Acyl carrier protein presents an antibody with a mixed chemical problem: at this site, its helices expose nonpolar side chains among acidic ones. A binder has to cover the nonpolar surface while leaving each carboxylate with water or a polar partner. None of the binders described here has been made or assayed, and their structures and binding effects are all computed.

Target: MTEQQILDKVQSIVSEQLGVERSQISPNASFTHDLGADSLDNVELVMAMEEEFDLEIPDSAAEQITTIQQAVDYILQHKKSLSQNNLSQNN

Starting antibody Fv: VH: QVQLVQSGAEVKKPGASVKVSCKASGYTFTGYHIHWVRQAPGQGLEWMGYILIKAGLAKYAQNFQDRVTMTRDTSISTAYMELSRLRSDDTAVYYCARPLGRSAFSNFLEYWGQGTTVTVSS VL: DIVMSQSPSSLSASVGDRVTITCKSSQSIYSSVWEKDMLAWYQQKPGKSPKLLIYWASTRASGVPDRFSGSGSGTDFTLTISSLQPEDFATYYCQQGAKVSTFGQGTKLEIK

Computed backbone of the complex, before any changes:
Amino acid sequence: MTEQQILDKVQSIVSEQLGVERSQISPNASFTHDLGADSLDNVELVMAMEEEFDLEIPDSAAEQITTIQQAVDYILQHKKSLSQNNLSQNN
Amino acid sequence: QVQLVQSGAEVKKPGASVKVSCKASGYTFTGYHIHWVRQAPGQGLEWMGYILIKAGLAKYAQNFQDRVTMTRDTSISTAYMELSRLRSDDTAVYYCARPLGRSAFSNFLEYWGQGTTVTVSS
Amino acid sequence: DIVMSQSPSSLSASVGDRVTITCKSSQSIYSSVWEKDMLAWYQQKPGKSPKLLIYWASTRASGVPDRFSGSGSGTDFTLTISSLQPEDFATYYCQQGAKVSTFGQGTKLEIK
């Protein structure tokens, strides 16, 4: 997946969860400060991203993910690592 | 076997509070939400909210937002729903329910408690 | 809140009949994230807890007979019972799971 594809999916998840228009979800937006996520929203957003992208987000990493772009960067980094691991396992 | 066993029937006066318990067994309690749904006599099902057990965080239906509190005690695998400032139209059967699964399945209720009748009368 | 409207409110039928119950949501309940319509159907008999029949509009829950089927998308949904059995006389509820949860008002299916 490209960075743009990941960004598009993260924006869709956030839009559905928080009820915010997707066009208003900038990459620099804070989940809590700019988009109005409460503590439950943040936990459920993390869970939705884990399921959509088929990855784990440890609690320590989740605490560092406070903006849209930080979520995208985390997923991008771990999709690259997952892709490398999949090639190794399949070969 | 997944089982949800609720506390017994309650009779309350207007203005009081009620706290219903829901003891879970047969699965990892912290792995799922617990939802609360009520049903007034002769009426339909009304969703009240859920609690994400692992985090102890709840989301409430708008109509109950200012009167309901959902909690849990993970040491005894028990969820609680407390409804305050009771009115006669709060007379209902109150159910706890566990969803089919997590995430995409978390709002579809597969396992239900037996229900707790709460009667509010002056 | 997403309002769920069921039709009819009650219905009389005989064993062996084909029955159709409709449910309409006040807005789309399709999730682009999960690529599913977030609709469920429940059966409830007097004095009993509800039983999940259908989720994702058309997926039967475990142990549900194949005479129960769900269809529809977006805002318009249908539960069909292809050949009524004596045990199918109950009240049926639709439920949206897209924006937390709301239930339809119910459809009582009675023996004619």

Binder residues carry H: for the heavy chain or L: for the light, numbered sequentially along each chain, and target residues have no prefix. Initially, CDR-H2 lies over Leu40, Val43 and Met47, CDR-H3 meets Glu51, and CDR-L1 reaches Glu16 and Ala48. Each variant is made from and compared with the working design, the best so far.

H:A55W enlarges a CDR-H2 alanine that has no consistent contact with the target. The edit is predicted to boost binding and enters the working design. The tryptophan rests against Val43 and Asp59, probably covering surface that alanine cannot reach. Nearby, Glu44 gains contact with H:Leu52 and loses its hydrogen bond to H:His33.

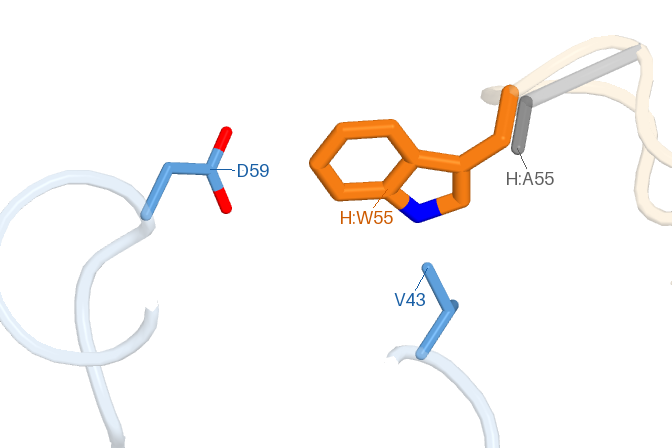
H:A55W beside Val43 and Asp59, with the old side chain gray, the new one orange and target residues blue. Only one of the repeated predictions is pictured each time, with dashes for its possible hydrogen bonds; the text counts only contacts that most of the models share.

H:Y50A removes a CDR-H2 tyrosine that lies against Glu44 and hydrogen-bonds to it. This variant is expected to be a much weaker binder, so the tyrosine stays. No reliable bound structure emerges, but alanine can replace neither the ring nor the hydroxyl, which likely leaves the carboxylate poorly partnered.

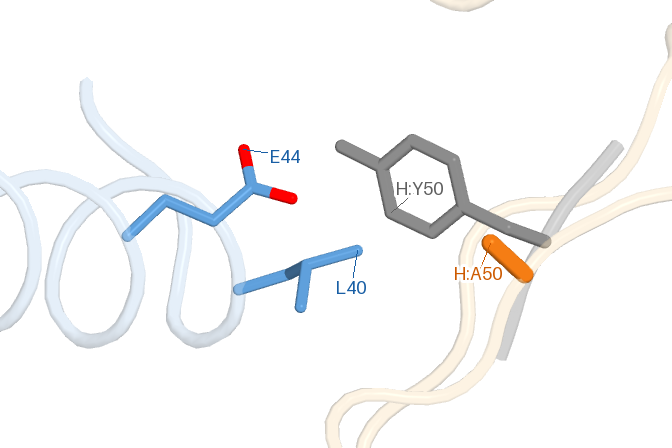
H:Y50A with Leu40 and Glu44.

H:L57I swaps the CDR-H2 leucine touching Ser39 and Leu40 for its isomer. Predicted binding falls sharply, and leucine is retained. The complex is too uncertain to show new contacts, though branching closer to the backbone may spoil the fit.

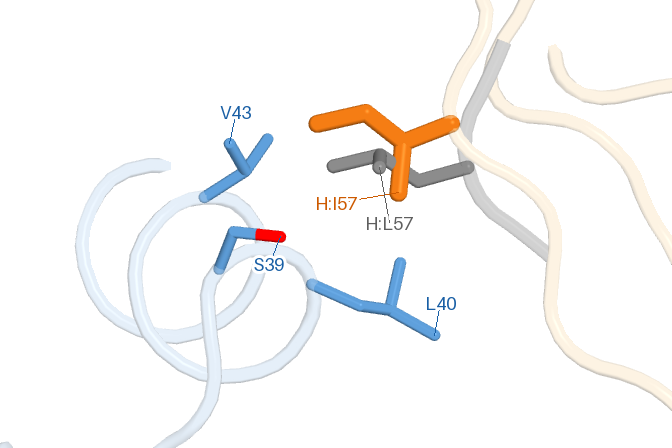
H:L57I near Ser39, Leu40 and Val43.

H:L57T puts a small polar residue in place of the same leucine over Ser39 and Leu40. It is predicted to diminish binding greatly and is dropped. Its placement on the target is also unresolved. Threonine shares isoleucine's early branch and offers less nonpolar surface, and either feature could matter.

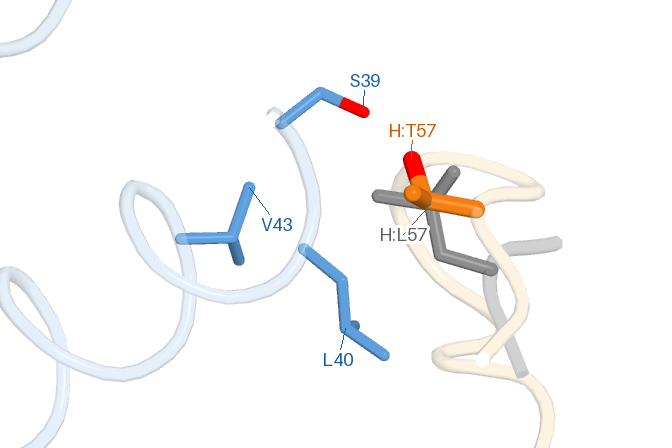
H:L57T beside Ser39, Leu40 and Val43.

In CDR-L3, L:V100Q replaces a valine with no lasting target contact. Binding is predicted to stay about the same, and the edit is not carried forward. Glutamine also fails to engage the target, suggesting that this position lies outside the interface.

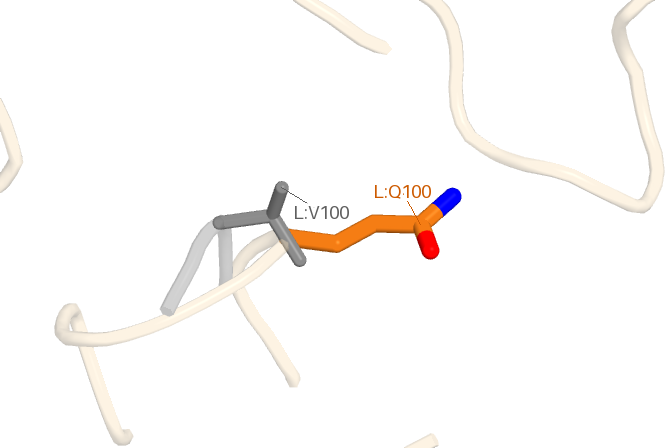
L:V100Q, with no target residue near enough to draw.

L:S32N alters a CDR-L1 serine that hydrogen-bonds to Glu16 through both backbone and side chain. The variant is expected to be a comparable binder, and serine remains. Asparagine keeps only the backbone bond, so the side-chain bond appears dispensable.

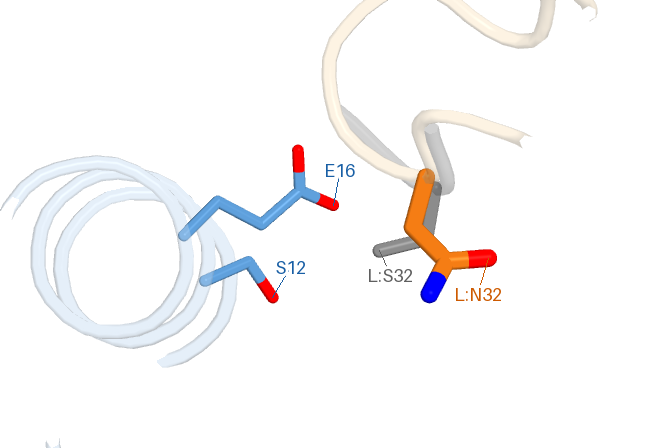
L:S32N with Ser12 and Glu16.

H:L52W adds bulk where a CDR-H2 leucine meets Leu40, Val43 and Glu44. A far weaker binder is expected, and the edit is set aside. There is no trustworthy bound arrangement to inspect, but the indole plausibly crowds a space that leucine already fills.

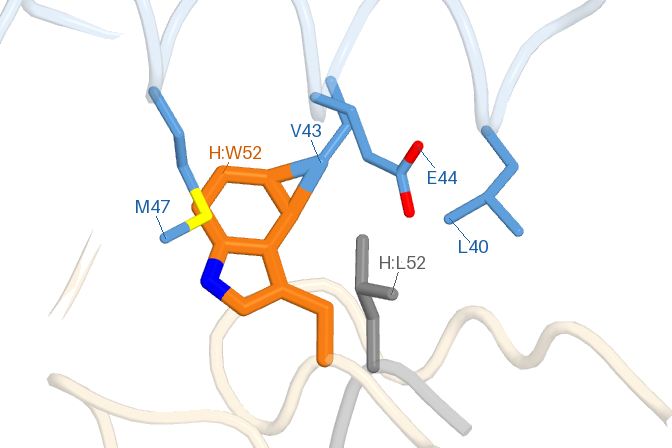
H:L52W among Leu40, Val43, Glu44 and Met47.

H:W55G strips away the side chain covering Val43 and Asp59. This is predicted to diminish binding severely, so tryptophan stays. How the variant would sit is unclear. Glycine offers nothing to pack with and may also loosen the loop.

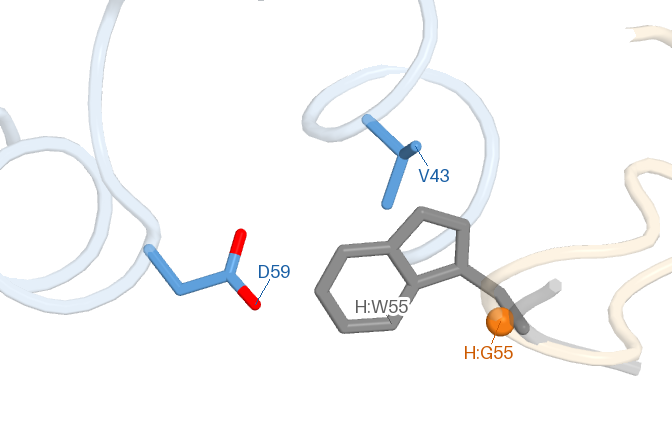
H:W55G next to Val43 and Asp59.

H:W55L exchanges that same ring on Val43 and Asp59 for an aliphatic side chain. The variant is expected to be a weaker binder and is not kept. Leucine touches Val43 but misses Asp59, while Glu44 regains its bond to H:His33 and loses contact with H:Leu52. Alanine, glycine and leucine all trail tryptophan, which suggests that reach and breadth count here.

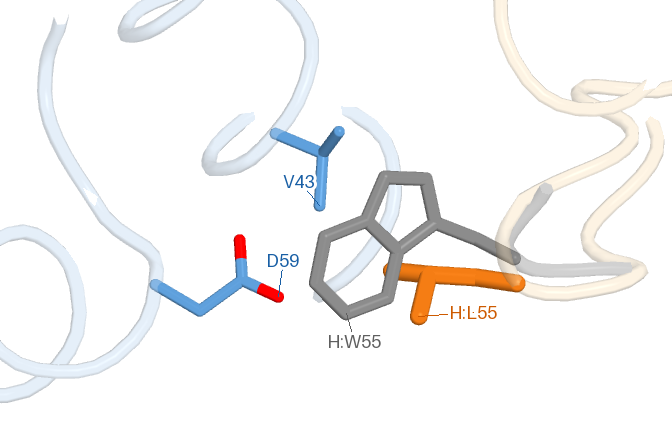
H:W55L with Val43 and Asp59.

L:V33Y introduces an aromatic ring where a CDR-L1 valine nestles against Ser12, Ile13 and Glu16. Predicted binding drops steeply, and valine is kept. The bound geometry is uncertain, but a large, rigid ring may not fit against these helices.

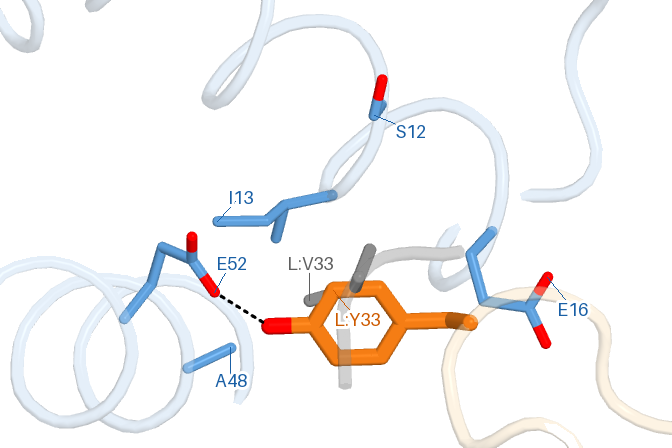
L:V33Y amid Ser12, Ile13, Glu16, Ala48 and Glu52.

H:F108A trims a CDR-H3 phenylalanine that makes no persistent target contact. Little change in binding is predicted, and the working design stands. Alanine likewise stays clear of the target, although H:Ser103 picks up a hydrogen bond to Glu51. The ring seems to contribute little to recognition.

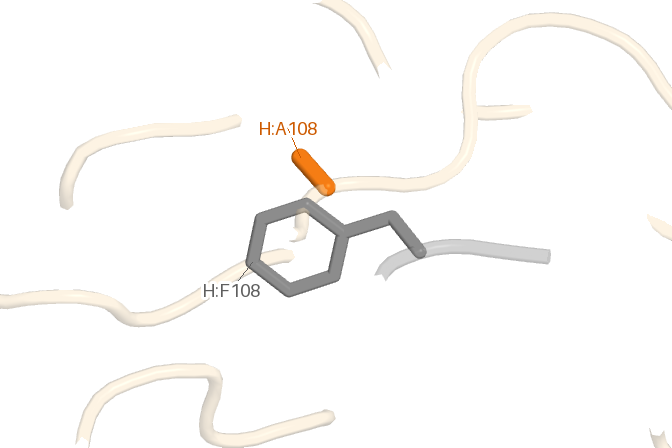
H:F108A, with no target residue in drawing range.

L:V33R puts a long, positively charged side chain in place of the valine on Ser12, Ile13 and Glu16. The edit is predicted to diminish binding and is left out. Arginine contacts Ile13 and Ala48, hydrogen-bonds to the Ala48 backbone and forms a salt bridge with Glu52. Elsewhere, H:Leu57 reaches Val43 and H:Ser103 bonds to Glu51, but L:Ser32 loses its side-chain bond to Glu16. Flexibility may let arginine fit more easily than tyrosine, yet its new interactions apparently do not repay the loss of valine's compact fit.

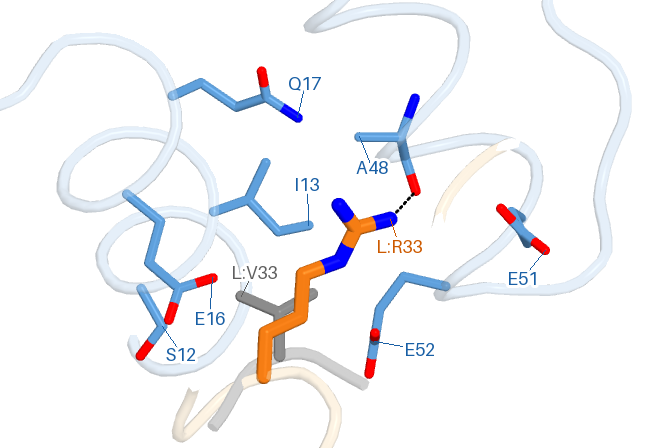
L:V33R with nearby residues including Ile13, Glu16, Ala48 and Glu52.

H:L57W places an indole where leucine contacts Ser39 and Leu40. The result is expected to be a much weaker binder, and leucine stays. No dependable complex is available. Taken with isoleucine and threonine, this suggests that the position needs leucine's particular shape, beyond simple hydrophobicity.

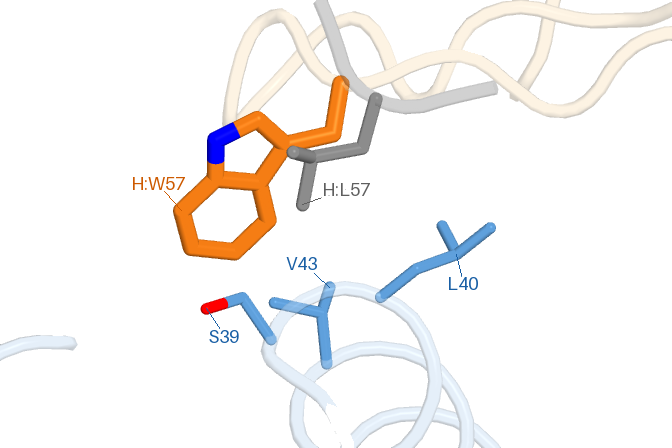
H:L57W near Ser39, Leu40 and Val43.

H:A58T changes a CDR-H2 alanine that only grazes Leu40. It is predicted to boost binding and joins the working design. Threonine's contact is just as marginal, but H:His33 recovers its bond to Glu44 and H:Leu57 extends to Val43, while H:Leu52 leaves Glu44. The benefit may be indirect, through a shift in how the loop sits.

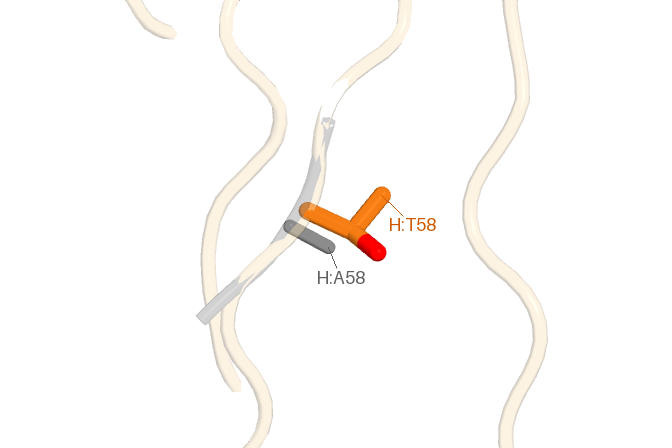
H:A58T, with no target residue close enough to appear.

In CDR-H3, H:F105L replaces a phenylalanine that brushes Glu51. This variant is expected to be a stronger binder and becomes the working design. Leucine also only skims Glu51, but the neighboring H:Ala104 backbone now hydrogen-bonds to it. The smaller side chain may let the loop settle against the carboxylate.

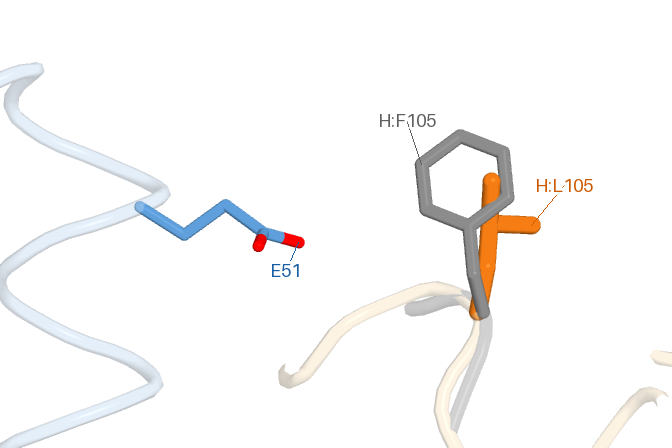
H:F105L beside Glu51.

L:W34S shrinks the CDR-L1 tryptophan lying across Ala48, Glu51 and Glu52. Weaker binding is predicted, so tryptophan is retained. Serine scarcely reaches Glu52. H:Ser103 gains contact with Ala48, and both it and the H:Arg102 backbone bond to Glu51. However, H:Tyr50 and H:Leu52 lose Leu40, and H:Leu57 loses Ser39. These distant losses suggest that the indole helps orient the whole Fv.

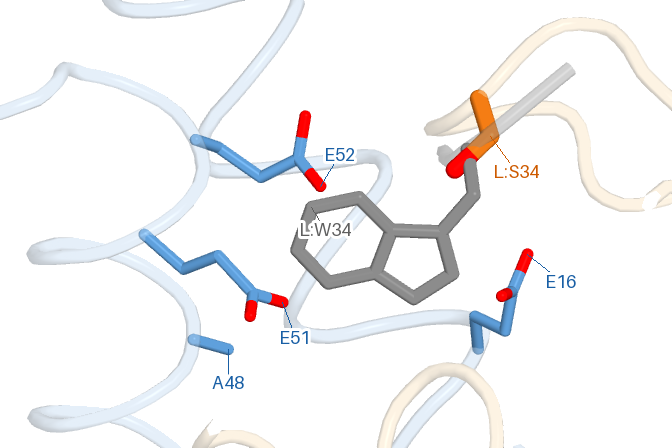
L:W34S with Glu16, Ala48, Glu51 and Glu52.

The best design in the series carries H:A55W + H:A58T + H:F105L and is expected to be a far stronger binder than the start, with a confidently modelled interface.

Final Fv: VH: QVQLVQSGAEVKKPGASVKVSCKASGYTFTGYHIHWVRQAPGQGLEWMGYILIKWGLTKYAQNFQDRVTMTRDTSISTAYMELSRLRSDDTAVYYCARPLGRSALSNFLEYWGQGTTVTVSS VL: DIVMSQSPSSLSASVGDRVTITCKSSQSIYSSVWEKDMLAWYQQKPGKSPKLLIYWASTRASGVPDRFSGSGSGTDFTLTISSLQPEDFATYYCQQGAKVSTFGQGTKLEIK

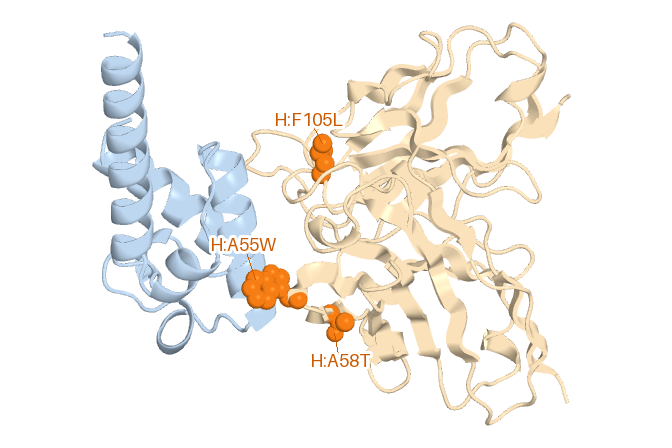
The whole final complex, with the target pale blue, the binder pale orange and side chains that differ from the start as orange spheres.

The predictions favor closely fitted nonpolar cover over Leu40, Val43 and Met47: leucine at H:52 and H:57, with a broad tryptophan at H:55 reaching Asp59. On the light chain, they favor compact valine at L:33 against Ile13 and tryptophan at L:34 across Ala48. Threonine at H:58 and leucine at H:105 appear to help by positioning their neighbors.

The acidic residues mostly take neutral hydrogen-bond donors in the modelled complex. H:Tyr50 and H:His33 serve Glu44, L:Ser31 and the L:Ser32 backbone serve Glu16, and the H:Ala104 backbone serves Glu51. H:Lys54 forms a salt bridge with Asp59, though no variant tests its value.

The edits tried at L:32, L:100 and H:108 are tolerated. The predictions argue against bulky aromatics at H:52, H:57 or L:33, branching near the backbone at H:57, and removing the rings at H:50, H:55 or L:34. Even on this acidic surface, they prefer the snug valine at L:33 to an arginine that adds a salt bridge.